# Designing a nanobody against SdhE

The surface this nanobody covers is mostly helical, with a hydrophobic patch bordered by an acidic stretch and a lysine. It belongs to the FAD assembly factor SdhE from Pseudomonadota. All structures and outcomes here are computed, so they are plausible predictions that no measurement has confirmed.

Target sequence: MDNQLLLKKILYRSKYRGCKETDFLLGNFFTNHAQDLEQYDLELCEDFLNEDDMMIYDWIVTKDDFPKKYQKIILAIRNFHDINR

Starting nanobody: QVQLVESGGGLVQAGDSLRLSCAASGRTSSTGNIGWFRQALGKEREFVAVISRSGGTTYYTDSVKGRFTISRDNAKNTVYLQMNSLKPEDTAVYYCARVSFPVSNPSLIEAMADYWGQGTQVTVSS

This is the structural model for those sequences.
Amino acid sequence: MDNQLLLKKILYRSKYRGCKETDFLLGNFFTNHAQDLEQYDLELCEDFLNEDDMMIYDWIVTKDDFPKKYQKIILAIRNFHDINR
Amino acid sequence: QVQLVESGGGLVQAGDSLRLSCAASGRTSSTGNIGWFRQALGKEREFVAVISRSGGTTYYTDSVKGRFTISRDNAKNTVYLQMNSLKPEDTAVYYCARVSFPVSNPSLIEAMADYWGQGTQVTVSS
Repeated sequence: MDNQLLLKKILYRSKYRGCKETDFLLGNFFTNHAQDLEQYDLELCEDFLNEDDMMIYDWIVTKDDFPKKYQKIILAIRNFHDINR
Repeated sequence: QVQLVESGGGLVQAGDSLRLSCAASGRTSSTGNIGWFRQALGKEREFVAVISRSGGTTYYTDSVKGRFTISRDNAKNTVYLQMNSLKPEDTAVYYCARVSFPVSNPSLIEAMADYWGQGTQVTVSS
């Protein structure tokens, strides 16, 4: 998939999930950071956004454990929102 | 495979300046988000500075603020660390690393590293 199309898809899907909590957590993060991501990072982000909203919310906000493949993106989102200060 | 190669290290006196370079080679089209880290003998590796792929975002560890400047030349696929007013405490092996996300938290930035260069020695004598 072309990087420009993938980037547009990621920005749309991060903002318009139909869940207020994940729209906020993901939309703001990707709007601010997506232009600095390489192809590999964008593909990982797409996989993450395909996960269920309840799981995504729990991984970012409530749980200490999460899939290792998502560690970097979850920690980056937490850092962006100051969740672990 | 992506390879990062540091250069510009050496032996200098306190108060001197040195510029390190981090260049990408191989199949990558860009260096990406790049962090500089350092490891002094007998110590754990620590974060020094990070620059985003666009160059729009930079962060520095407190001990180097005002003395070190991270910059990039995307036409040359190279990231630079300008180190001014060097101190003996700056003596270390300096590594560049490609990071997925250039986070501001020093305790998290190393976890963002995807791959590392081989390192270049900087030695600052008193």

Numbering runs sequentially along each chain, without an antibody scheme. At the start, the binder's CDR3 loop lays F101 against target F29, L37, K72, I73 and A76, with V103, L108 and M112 packing nearby. Binder R98 and D114 form salt bridges to target D41 and K72, respectively, while CDR1 and CDR2 hydrogen-bond to target Q35, D36 and E38.

Each round makes substitutions in the template, the best binder so far.

1. Problem: What does T31P/S104T do? Solution: Predicted affinity increases, and this becomes the template. In CDR1, P31 gains a faint contact with target E38, while T104 in CDR3 grazes target N79 as serine did. These contacts neither explain the gain nor show which substitution matters.

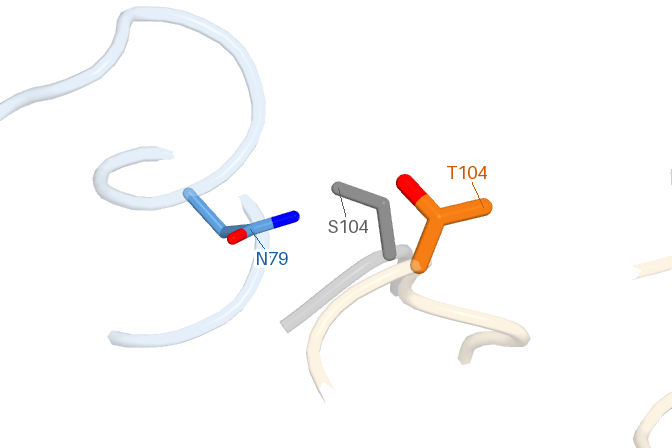
S104T beside target N79, with the old side chain gray, the new one orange and target residues blue. These views use one predicted model apiece and draw its polar contacts as dashes; the text counts only contacts that most of the models share.

2. Problem: How does P102V fare in CDR3? Solution: The modelled interaction gets stronger, and V102 is kept. Proline had no steady contact, and valine only brushes target H33. However, binder F101 now packs against H33 and binder T104 hydrogen-bonds to target N79, although contacts with target D36 and E38 are lost. Removing proline's backbone constraint may let the loop settle better.

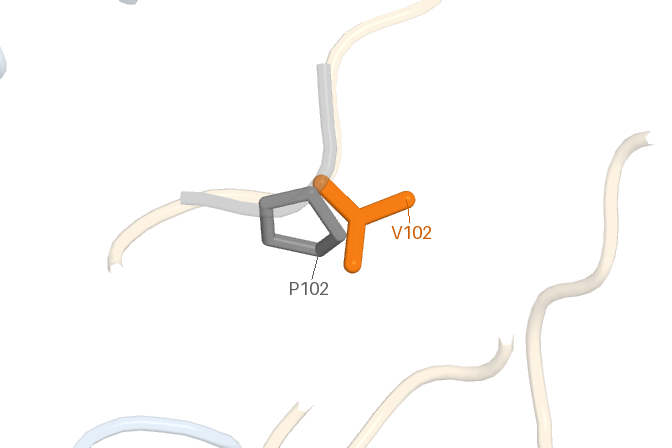
P102V, with no target residue close enough to draw.

3. Problem: What follows from N33G/A111S? Solution: The score is about level, so the template stays. Glycine gives up a faint contact with target D36, while serine skims target L75 as well as K72. A backbone hydrogen bond gained at target E38 may offset one lost at N79.

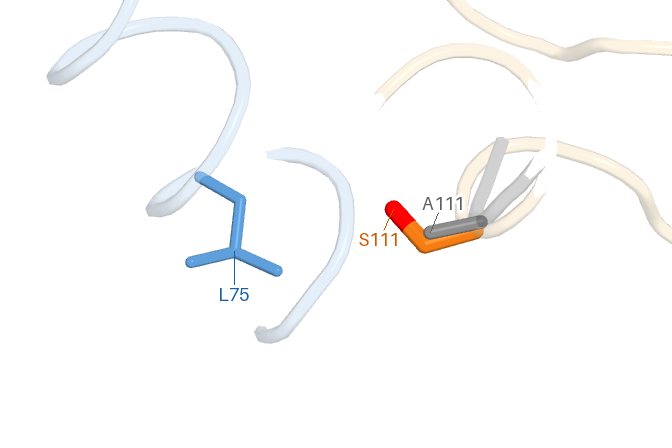
A111S beside target L75.

4. Problem: What about S54K/Y115F? Solution: This is a poorer predicted binder. In CDR2, S54 held target D36 through both backbone and side chain, whereas lysine engages target Q35. F115 loses tyrosine's light touch on target Y40. The pose shifts, and binder R98 loses its salt bridges to target E38 and D41. New polar contacts elsewhere apparently fail to compensate.

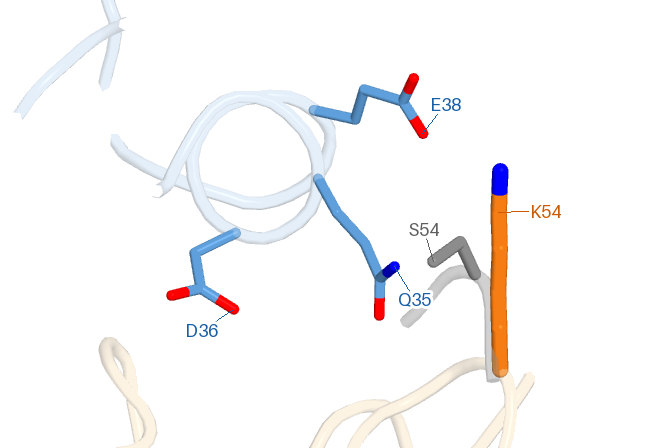
S54K with target Q35, D36 and E38.

5. Problem: Does S30N make a difference? Solution: Predicted affinity is essentially unchanged, and the template keeps S30. Either polar side chain only grazes target E38, suggesting that it contributes little directly.

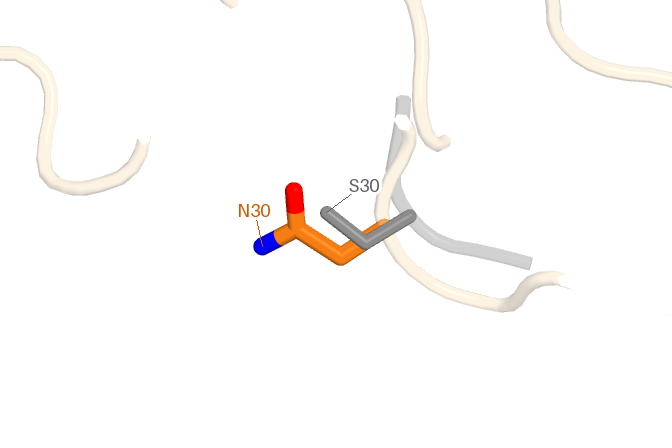
S30N, with no target residue near enough to show.

6. Problem: How does S30G/V103F compare? Solution: It brings a large predicted loss. S30 only brushed target E38, but V103 sat against target A76 and N79, where a phenyl ring may be too bulky. The variant cannot be placed reliably, so that explanation is tentative.

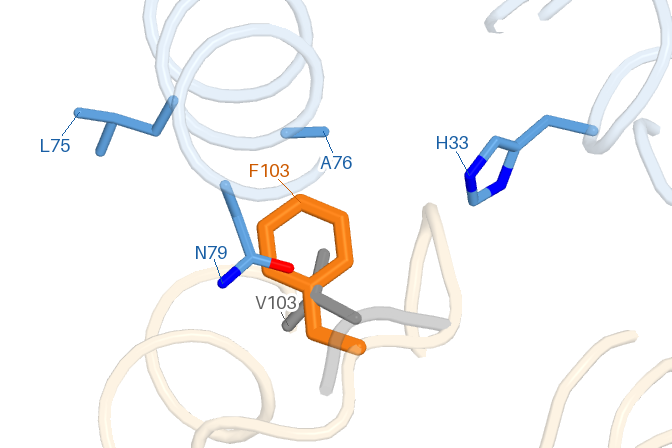
V103F laid onto the template's pose, with target H33, L75, A76 and N79.

7. Problem: What happens with M112E/Y115I? Solution: Predicted affinity decreases sharply, and no dependable pose emerges. M112 lay against target K72, L75 and A76, and Y115 lightly touched target Y40. Burying glutamate on a largely nonpolar surface could be costly, though either substitution may be responsible.

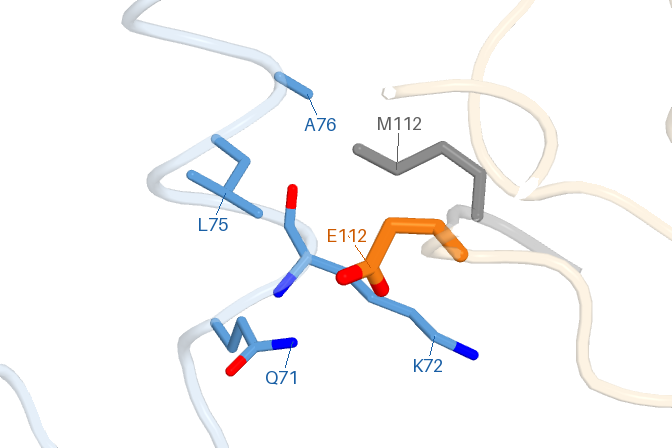
M112E laid onto the template's pose, with target Q71, K72, L75 and A76.

8. Problem: What is the effect of R98L in CDR3? Solution: The modelled interaction gets much weaker. Arginine formed salt bridges with target E38 and D41 and a hydrogen bond with Y40, whereas leucine makes no lasting contact. Binder R53 and S54 also let go of target D36. A polar partner for the acidic stretch seems to help hold the neighbouring contacts in place.

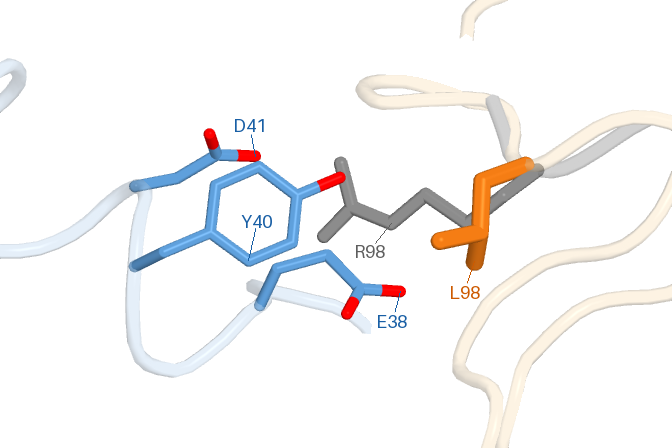
R98L with target E38, Y40 and D41.

9. Problem: Where does F101W/V103W lead? Solution: The variant is far inferior by the score. F101 nestled among target F29, H33, L37, K72, I73 and A76, with V103 alongside on A76 and N79. Two tryptophans may overfill this space, but there is no trustworthy pose to check.

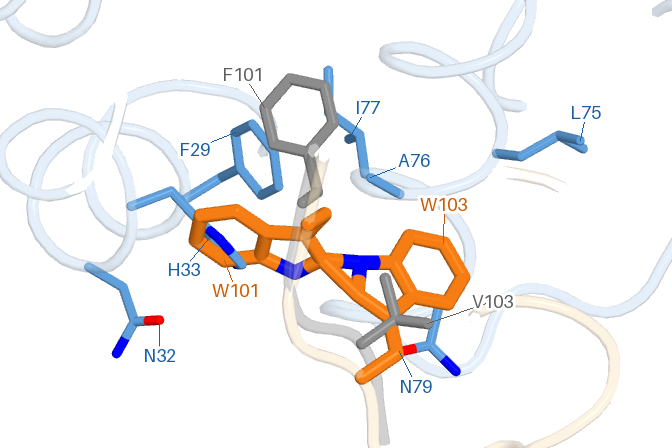
F101W/V103W laid onto the template's pose, with target residues including F29, H33, A76 and N79.

10. Problem: What does G32N/Y115L change? Solution: Predicted affinity decreases. N32 skims target E38 as glycine did, and L115 no longer reaches target Y40. Binder N33 gains a hydrogen bond to the backbone of target D36, but binder R98 loses its salt bridge to target D41, which may matter more.

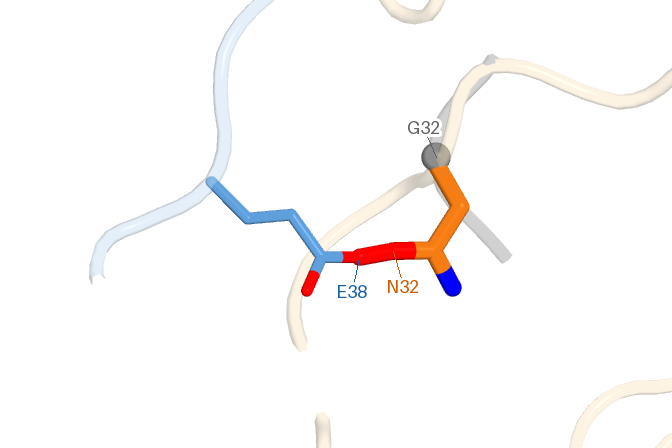
G32N beside target E38.

11. Problem: How does L108I fare? Solution: It is a comparable predicted binder and is not carried forward. Isoleucine keeps leucine's packing against target N79 and adds L75, suggesting that this CDR3 site accepts either shape.

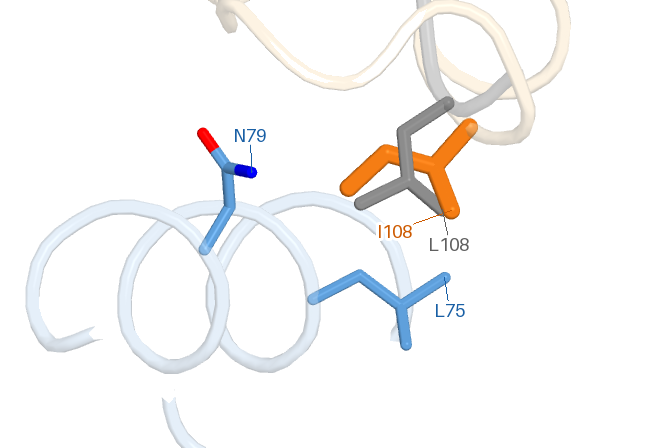
L108I with target L75 and N79.

12. Problem: What comes of S100P/N105D? Solution: The predicted loss is large, with no reliable placement on the target. S100 lay loosely beside target L37, D41 and K72, and N105 beside target N79. Proline might distort CDR3, or the added negative charge might be unwelcome, but these effects cannot be separated.

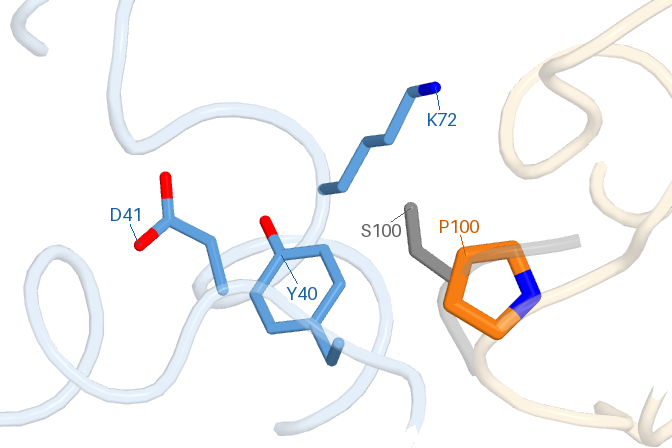
S100P laid onto the template's pose, with target Y40, D41 and K72.

13. Problem: What does N33W do in CDR1? Solution: The modelled interaction gets weaker. Tryptophan packs against and hydrogen-bonds to target D36, which asparagine only grazed. Yet binder S54 loses its bonds to that aspartate, and binder A113 loses its backbone bond to target K72. The new contact appears to displace more useful ones.

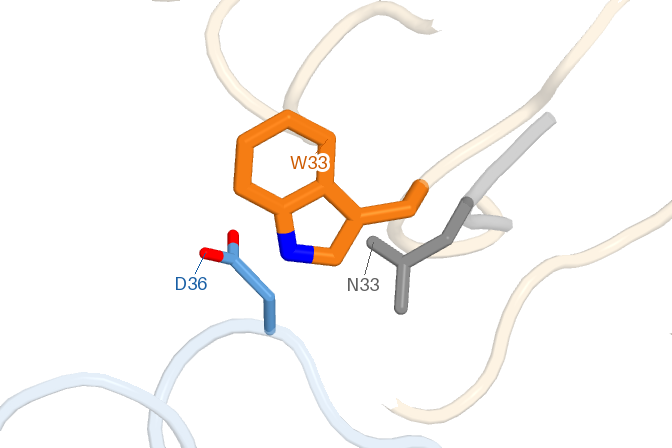
N33W beside target D36.

14. Problem: Does P31K alter the picture? Solution: Predicted affinity holds about steady, and P31 stays. Like proline, lysine only brushes target E38, forming no salt bridge despite its charge. A new backbone bond from binder G32 to E38 brings no clear benefit.

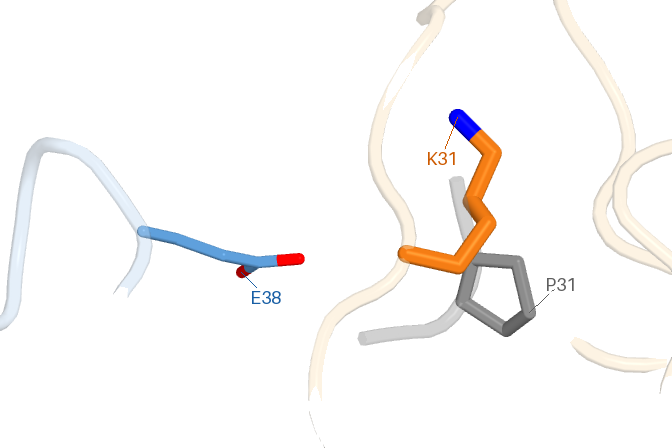
P31K beside target E38.

15. Problem: What about Y115T at the end of CDR3? Solution: This is a much poorer predicted binder. The light contact with target Y40 disappears, the pose shifts, and binder R53 and S54 lose their hold on target D36 as other polar contacts form. Tyrosine touched so little that its role may be to support the loop.

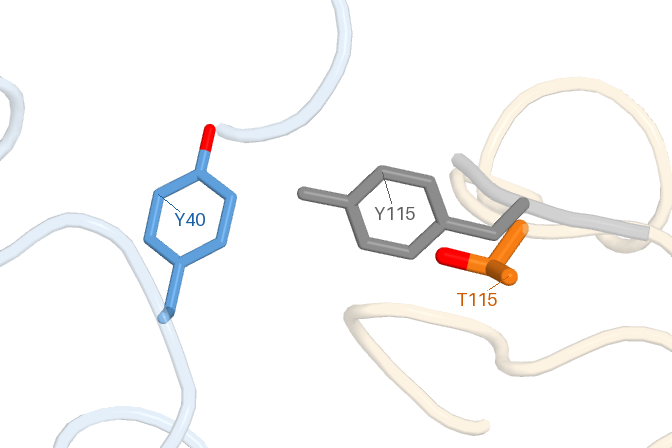
Y115T beside target Y40.

16. Problem: How does F101Y/V103I compare? Solution: It is inferior by the score. Both residues keep their target neighbours, but binder L108 no longer rests on target N79. The contacts explain little, although the added hydroxyl or extra bulk may suit this snug site poorly.

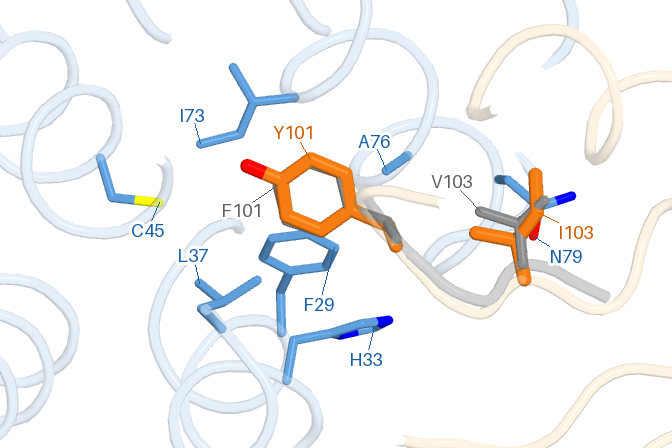
F101Y/V103I with target residues including F29, H33, L37, I73 and A76.

17. Problem: What happens with R98H/S100F? Solution: The pair gives a predicted gain and enters the template. Where serine made only glancing contact, F100 packs against target L37, D41, L44, C45, K72 and I73. Histidine replaces arginine's salt bridges with a hydrogen bond to target D41, and CDR3 contacts rearrange around target K72, L75 and N79. Covering more hydrophobic surface plausibly drives the gain, but neither substitution is tested alone.

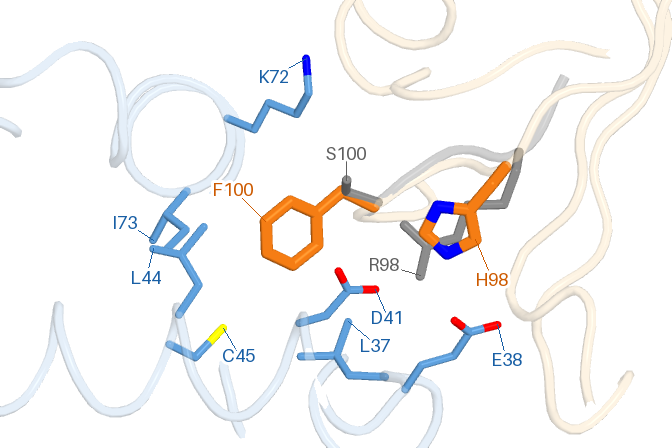
R98H/S100F with target L37, E38, D41, L44, C45, K72 and I73.

18. Problem: What does Y115F do by itself? Solution: The modelled interaction is about as strong as before, so Y115 remains. Tyrosine grazes target E38 in this template, while phenylalanine packs against target Y40, as does binder H98. The hydroxyl seems dispensable, which points toward S54K as the trouble in round 4, albeit on a different template.

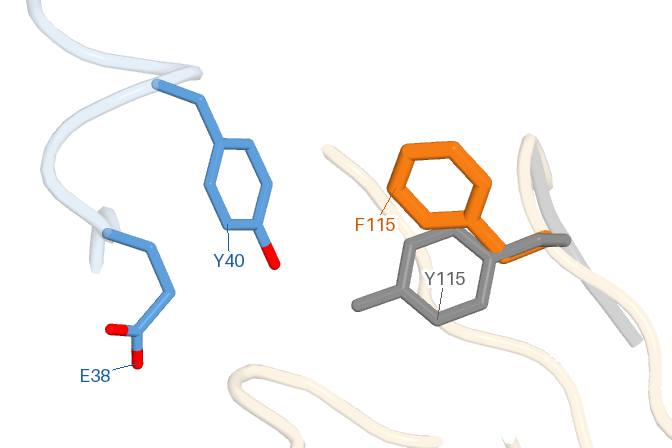
Y115F with target E38 and Y40.

19. Problem: What follows from G32D/Y115W? Solution: Predicted affinity decreases steeply. G32's backbone bonded to target E38, which Y115 also brushed, but both replacements meet target Q39 in a shifted pose. Binder S54 loses its bonds to target D36. The acidic stretch may repel aspartate, and tryptophan's bulk could also contribute.

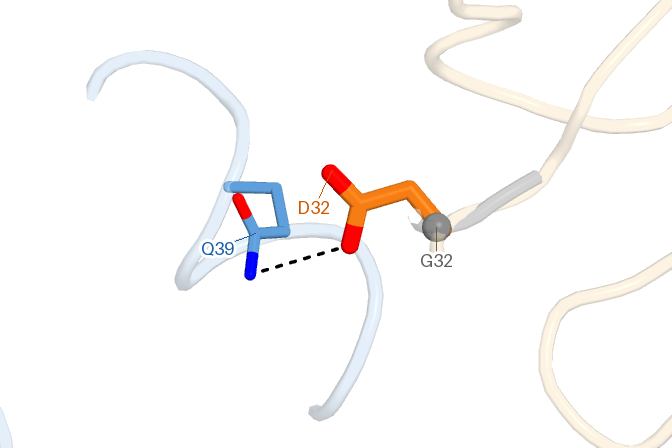
G32D beside target Q39, with the old binder laid onto the new pose.

The best design comes from round 17. It carries T31P/R98H/S100F/P102V/S104T, has a confidently modelled interface and is a far better predicted binder than the start.

Final nanobody: QVQLVESGGGLVQAGDSLRLSCAASGRTSSPGNIGWFRQALGKEREFVAVISRSGGTTYYTDSVKGRFTISRDNAKNTVYLQMNSLKPEDTAVYYCAHVFFVVTNPSLIEAMADYWGQGTQVTVSS

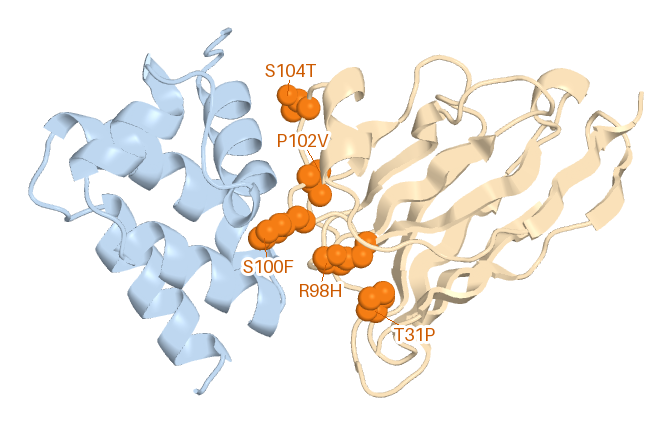
The final complex, with the target pale blue, the binder pale orange and side chains that differ from the start as orange spheres.

For this target, the predictions favor a hydrophobic CDR3 centre. Binder F100 and F101 cover the patch around target L37 and I73, while V103, M112 and leucine or isoleucine at 108 line the target helix from K72 to N79. Valine is preferred to proline at binder position 102.

The acidic border appears to want hydrogen-bond partners: binder S54 for target D36, the backbone of binder G32 for target E38, and a polar residue at binder position 98 for target D41, either arginine or, alongside F100, histidine. Binder position 115 does best with tyrosine or phenylalanine.

The predictions argue against binder substitutions R98L, N33W and Y115T. Less certainly, because they come from paired substitutions, they also discourage enlarging binder positions 54, 101 or 103, placing proline at 100, and adding acidic side chains at 32, 105 or 112.